User: The target is the bacterial hydrogenase maturation factor HypA: MHELSVTQGLVDMLVEEAEKRKVKKVTKVTVVIGELTGIESESVKFYFDILTENTVAEGAELVFKIVRAQFKCTQCGNVFERSNFTFKCPVCGGQGVLIDKRGKEFYIESIEVE

The starting design is a 75-residue minibinder: QITYLLNSPIKSGGVHAFVLDYLAYPKKNIDSDEIDEDEVEAFMEFYRPYLSDKQWKSVEKIYKAFKKRRKALRQ

In silico complex, binder last:
């Protein structure tokens, strides 16, 4: 799990965006994390607070939106999200398969600035 | 107060990411007093020529924060 290096990537992007837009302070950052990335938001927050020290993003509020993966039952076609550690369809018990790239997201949705 | 929608994928990689991930792995480098600081600092110094000044400052910042955390845990 590479939360430190990806959090540095996040901070680099914030600094670049602030420079490009000539803003003095980033006050809030909203990050979308897919559940299949394995990225722990608490670890990102920990590194974020360290890495933003003495940057335009120091003290910024970090908000996470978690994206659930979607599966389609190979037996009945039901589309579902995992509720437990199982890939079994909640309707018929058949095997679910991942139906798209939903759940693998890791991106900055938005920033608030002063 | 202004809000900008970016929808920009977060990117990381290269020597900078490699060095940062070394500092955070295994987790004991963050939380343990059983670390060989001379070995870690030699690792950092070996890779210094491959990092920009900005990248190096980020490596130093995180390493110092880990050292401070480990010292606080001993007390």
């Amino acid at each position: 799990m590479h939360e430190l290096s990806v959090t540095q990537g996040l901070v680099d992007m914030l600094v670049e965006e602030a420079e490009k837009r000539k803003v003095k302070k980033v006050t809030k950052v909203t990050v979308v994390i897919g559940e299949l990335t394995g990225i722990e938001s608490e670890s990102v927050k920990f590194y974020f607070d360290i890495l933003t020290e003495n940057t335009v993003a120091e003290g910024a509020e970090l908000v996470f939106k978690i994206v659930r993966a979607q599966f389609k039952c190979t037996q009945c076609g039901n589309v579902f999200e995992r509720s437990n550690f199982t890939f079994k369809c909640p309707v018929c018990g058949g095997q679910g398969v991942l139906i798209d790239k939903r759940g693998k997201e890791f991106y900055i949705e938005s920033i608030e600035v002063e | 107060q202004i809000t900008y929608l970016l929808n920009s994928p977060i990117k990381s990689g290269g020597v900078h990411a490699f060095v940062l991930d070394y500092l955070a792995y295994p987790k004991k480098n963050i939380d343990s007093d059983e670390i060989d600081e001379d070995e870690v600092e030699a690792f950092m110094e070996f890779y210094r020529p491959y990092l920009s000044d900005k990248q190096w400052k980020s490596v130093e910042k995180i390493y110092k924060a880990f050292k401070k955390r480990r010292k606080a845990l001993r007390q």

Where do they meet?

Reply: The binder's opening strands pair with the target's last strand, Phe106 to Val113. Binder Ile10 sits among target Leu10, Met13, Phe106, Tyr107 and Ile108, while the binder's first and third helices cover the target helices bearing Leu4 to Gln8 and Phe46 to Leu51. All structures and binding outcomes here are computed, with no experiment behind them. Each mutant is compared with the template, the best design so far.

User: Is the K27M mutant expected to keep, gain or lose binding?

Reply: Likely to gain. Lys27, in the binder's first helix, has no lasting contact, whereas Met27 rests against target Phe46 and Tyr47. A flexible, uncharged side chain probably suits those rings better, although binder Phe66 loses touch with Tyr47. This becomes the template.

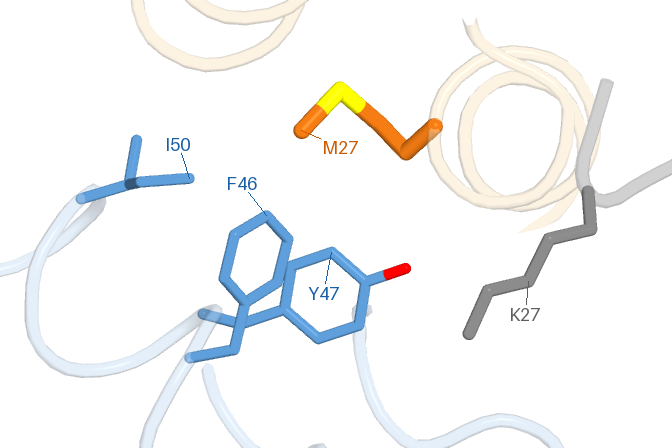
K27M near target Phe46, Tyr47 and Ile50, with the old side chain gray, the new one orange and target residues blue. Each close-up shows one of several predicted models, with close polar atoms joined by dashes; the text goes by what most predictions agree on, which may be fewer bonds.

User: Do N7F and D21Y push the predicted affinity up or down?

Reply: Down, sharply. In the template, binder Asn7 pairs its backbone with target Ile108 and Glu109, and binder Asp21 hydrogen-bonds to target His2 and Ser5. The mutant cannot be placed reliably on the target. A bulky ring may disrupt either spot, so both changes are dropped.

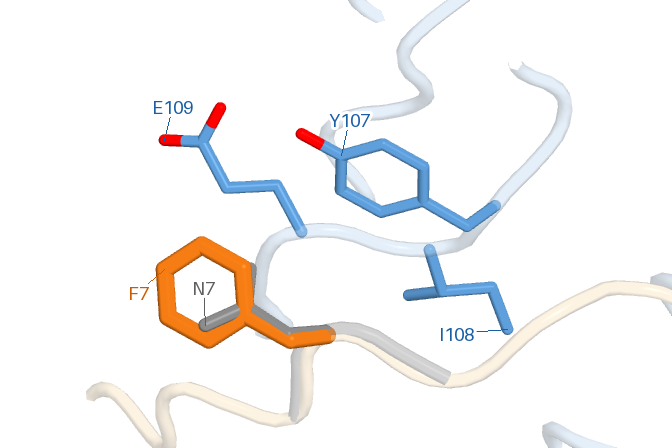
N7F beside target Tyr107, Ile108 and Glu109.

User: Is the binder predicted to bind better with K11Q and L20Y?

Reply: No, far worse, and no trustworthy complex emerges. The binder's loop residue Lys11 only grazes the target, but its Leu20 nestles against target Leu4, Ser5 and Gln8. Tyrosine may be too large there, though its effect is not isolated. The template stands.

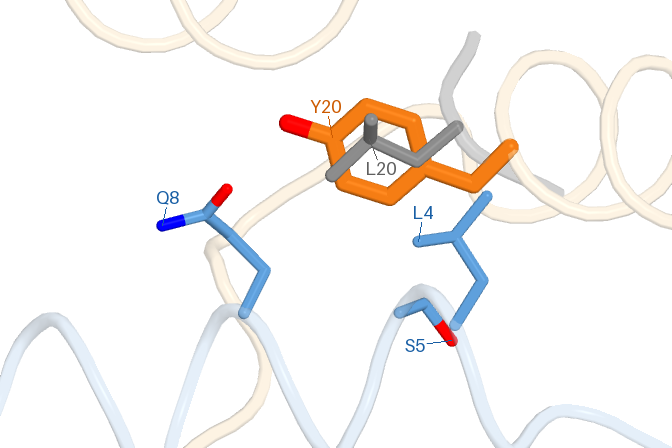
L20Y beside target Leu4, Ser5 and Gln8.

User: What happens to binding when the binder carries S8R and S58A?

Reply: It probably improves. Ser8, in the binder's second strand, offers only a backbone bond to target Ile108. Arg8 keeps that, lies along target Met13 and forms salt bridges with Glu16 and Glu17, despite the like charge of Lys20 nearby. Binder Ala58 trades serine's hydrogen bond to target Gln8 for simple packing. Both changes enter the template.

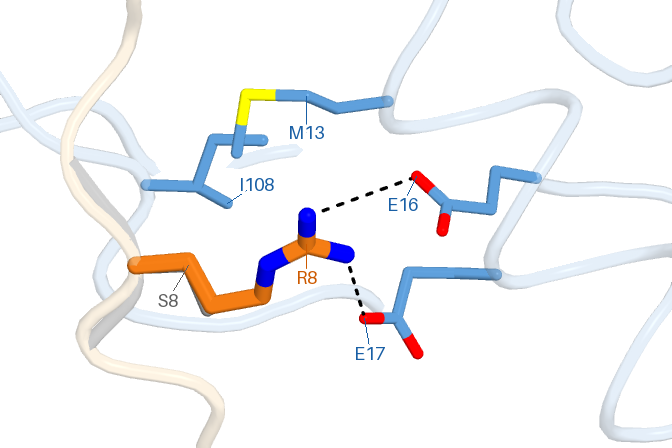
S8R with target Met13, Glu16, Glu17 and Ile108.

User: Suppose T3N and R8Y are present. Is this a poorer binder?

Reply: Yes, a poorer one by prediction. Binder Asn3 touches target Glu112 as threonine does. Binder Tyr8 keeps the contacts with target Met13 and Ile108 but gives up the salt bridges, which plausibly explains the decline. Neither change is kept.

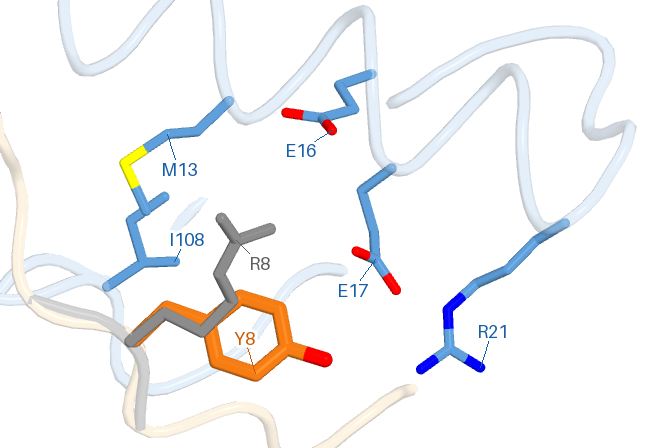
R8Y with target Met13, Glu16, Glu17 and Ile108.

User: Should I expect L6N with R69K to keep, gain or lose binding?

Reply: Likely to lose it, heavily. Binder Leu6 leans on target Glu17 and Ile111 and bonds to the Glu109 backbone. Polar Asn6 barely reaches the target, and the pairing of the binder's first strand shifts. Binder Lys69 still meets target Phe46 as arginine does, so suspicion falls on position 6. The template stays.

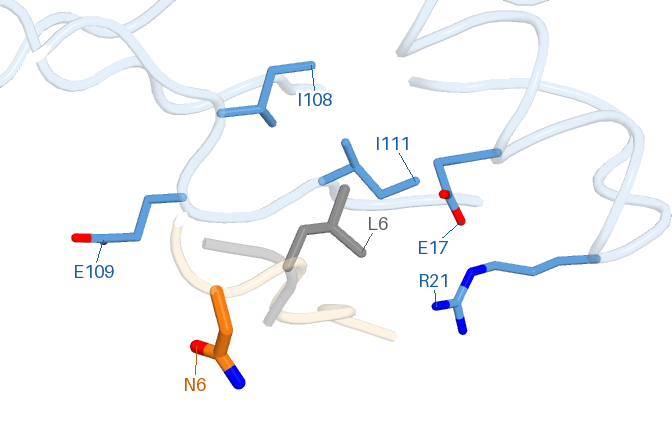
L6N near target Glu17, Ile108, Glu109 and Ile111.

User: Which way do K11T and F46K move the modelled affinity?

Reply: Up. Binder residue 11 only brushes target Gly9 and Met13, whether lysine or threonine, and the binder's own residue 46, in its second helix, makes no stable contact before or after. The contacts do not explain the gain, but both changes are carried forward.

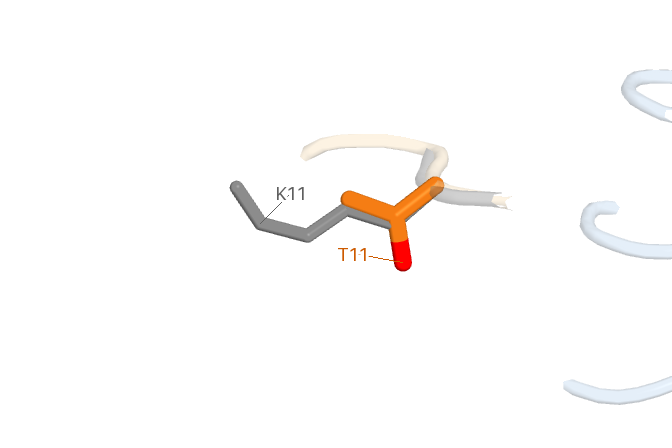
K11T, with no target residue close enough to be drawn.

User: Does the binder bind better with L6I?

Reply: No, it is predicted to be about the same. Binder Ile6 preserves leucine's contacts with target Glu17, Glu109 and Ile111 and adds Ile108 and Ser110. Either branched hydrophobic side chain seems adequate, and the template retains leucine.

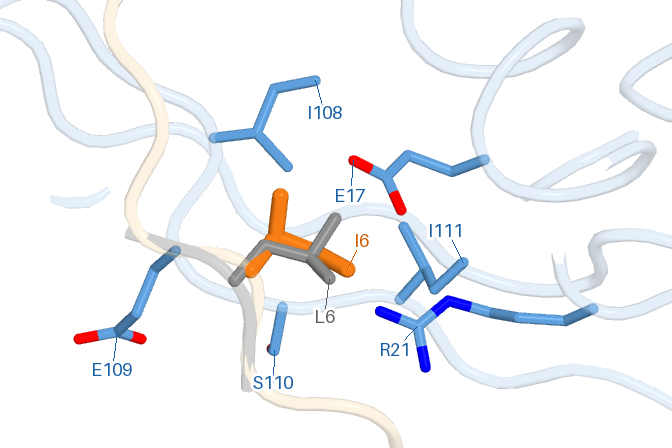
L6I with target Glu17, Ile108, Ser110 and Ile111.

User: What becomes of binding with L23F and K61R?

Reply: It probably deteriorates badly. Binder residue 23 hardly touches target Leu4 in either form. Lys61, in the binder's third helix, hydrogen-bonds to the backbone of target Leu51 and Glu53, while Arg61 keeps only the Glu53 bond. Binder His16 also leaves target Gln8. Lysine may fit better, or phenylalanine may disturb the binder's helices. Both are discarded.

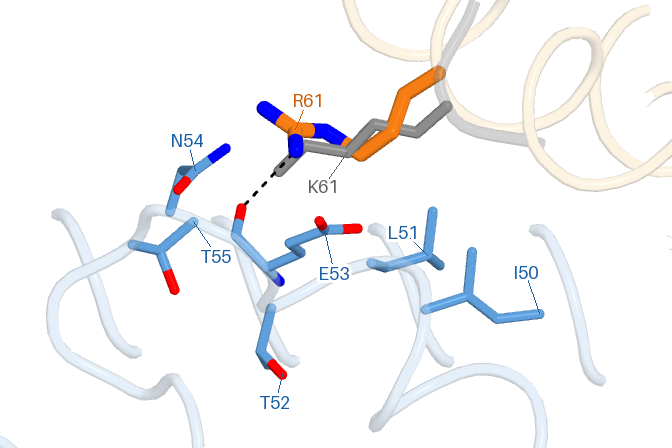
K61R beside target Ile50, Leu51 and Glu53.

User: Suppose the binder has A72E. Is it a poorer binder?

Reply: No, the prediction is about as good as before. Position 72, late in the binder's third helix, has no persistent target contact as alanine or glutamate, so the charge presumably has little to act on. The template is unchanged.

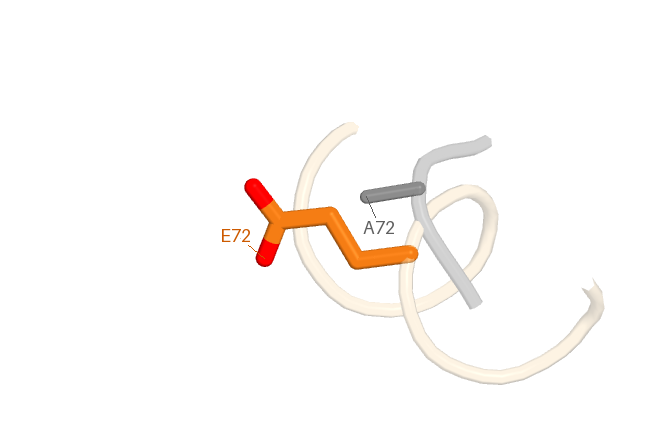
A72E, with no target residue near enough to show.

User: Is the mutant with Q1P and A17D expected to keep, gain or lose binding?

Reply: Likely to lose a great deal. Binder Gln1 and Ala17 only skim the target, whereas Pro1 presses on target Glu112 and Asp17 on target Ser5, which binder Ser12 no longer touches. Crowding a charge against that helix may be costly, but proline could contribute too. Neither is adopted.

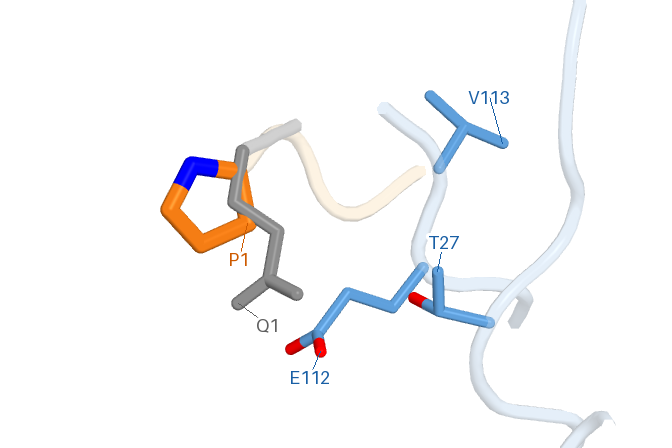
Q1P near target Thr27, Glu112 and Val113.

User: Do A24G and A58S send the predicted affinity up or down?

Reply: Neither direction, it seems. Binder Gly24 gives up most of alanine's contact with target Leu4, while binder Ser58 regains its hydrogen bond to target Gln8. The effects may be small or may cancel. Both alanines stay in the template.

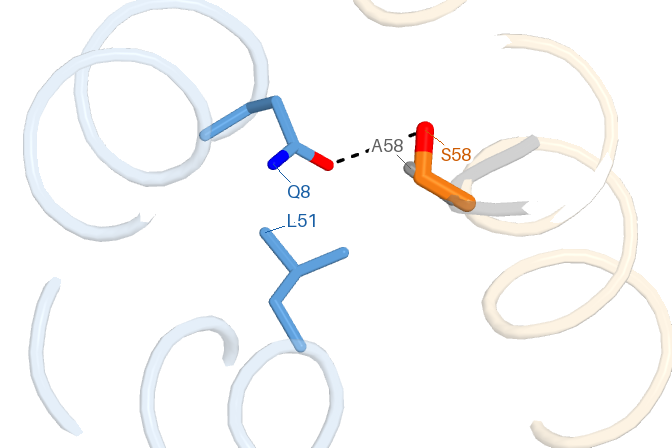
A58S with target Gln8 and Leu51.

User: Is binding better with L6I and A58S together?

Reply: No, about the same in the model. Binder Ile6 again adds target Ile108 and Ser110, and binder Ser58 bonds to target Gln8. Since L6I alone is neutral, position 58 seems to accept either small residue, suggesting that Arg8 drives the earlier gain from S8R with S58A. The template holds.

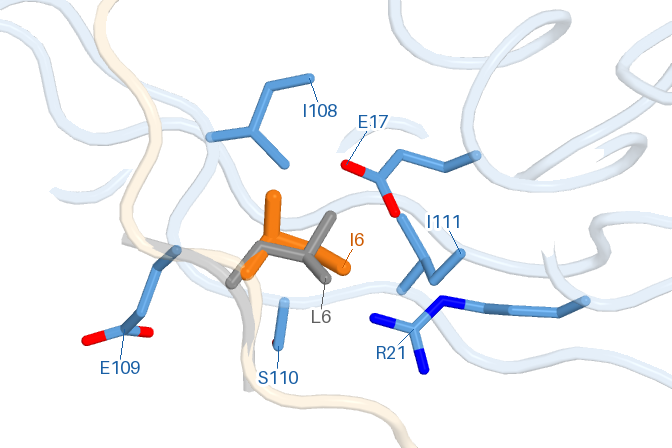
L6I beside target Glu17, Ile108, Ser110 and Ile111.

User: How does binding respond to Y4F and D21E?

Reply: It probably stays level. Binder Phe4 lies against target Arg21, Ile111 and Val113 just as tyrosine does, so the hydroxyl looks dispensable. Binder Glu21 loses aspartate's hydrogen bond to target His2, but still bonds to Ser5 and reaches the Leu4 backbone. Neither change is taken up.

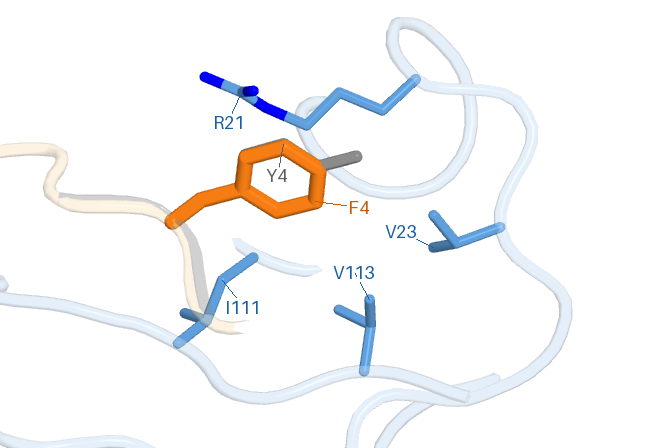
Y4F with target Arg21, Ile111 and Val113.

User: Suppose D21E comes with K28F. Is that a poorer binder?

Reply: Yes, much poorer by prediction. Binder Glu21 bonds to the side chain of target Ser5, but lacks aspartate's bonds to His2 and the Ser5 backbone. Binder Lys28 grazes target Glu3 and Tyr47, Phe28 grazes only Tyr47, and binder Met27 loses its hold on that ring. Because D21E is tolerated alongside Y4F, K28F is the likelier cause. Both are set aside.

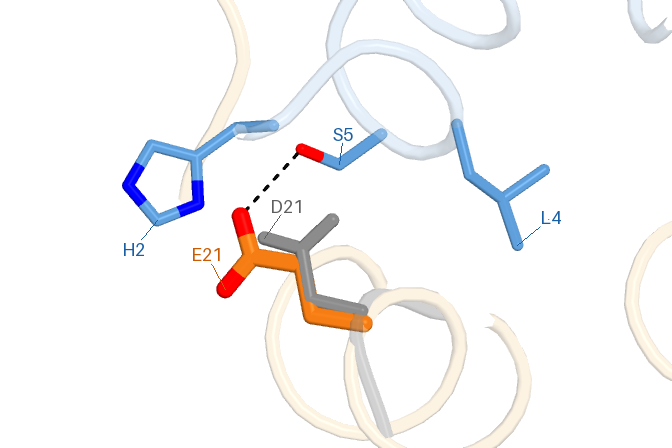
D21E with target His2, Leu4 and Ser5.

User: Are L6I and H16L expected to keep, gain or lose binding?

Reply: Likely to keep it. Binder Ile6 makes the same extra contacts as before, and binder Leu16 rests on target Gln8 as histidine does, so that contact apparently needs no polar ring. The template remains as it is.

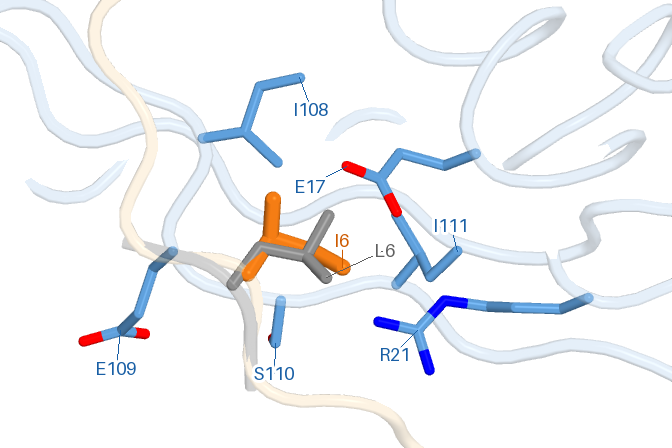
L6I among target Glu17, Ile108, Ser110 and Ile111.

User: Which design comes out best overall?

Reply: The one carrying S8R, K11T, K27M, F46K and S58A. Its interface is modelled with confidence, and it is predicted to bind far better than the start: QITYLLNRPITSGGVHAFVLDYLAYPMKNIDSDEIDEDEVEAFMEKYRPYLSDKQWKAVEKIYKAFKKRRKALRQ

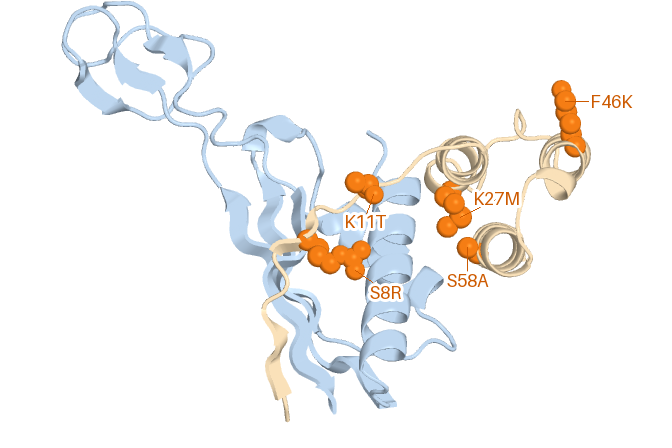
The whole final complex, with the target pale blue, the binder pale orange and the side chains that differ from the start as orange spheres.

User: What does this target want from a binder?

Reply: The predictions favor backbone pairing along target Phe106 to Val113, supported by an aromatic ring at binder position 4 and leucine or isoleucine at 6. They favor arginine at 8, facing target Glu16 and Glu17, and methionine at 27, against target Phe46 and Tyr47.

The best design also keeps an acid at 21 for target Ser5, Leu20 against the same helix, a small residue at 58, and Lys61 bonded to the target backbone. Binder Ile10, Ile62 and Ala65 supply hydrophobic contacts, though they are never varied. Thr11 and Lys46 help as a pair, for no visible reason.

The predictions argue against a polar residue at 6, losing the charge at 8, and aromatic rings at 7, 20, 21, 23 or 28. Pro1, Asp17 and Arg61 are also suspect. Each warning comes from a mutant with paired changes, so the blame on any single residue is an inference.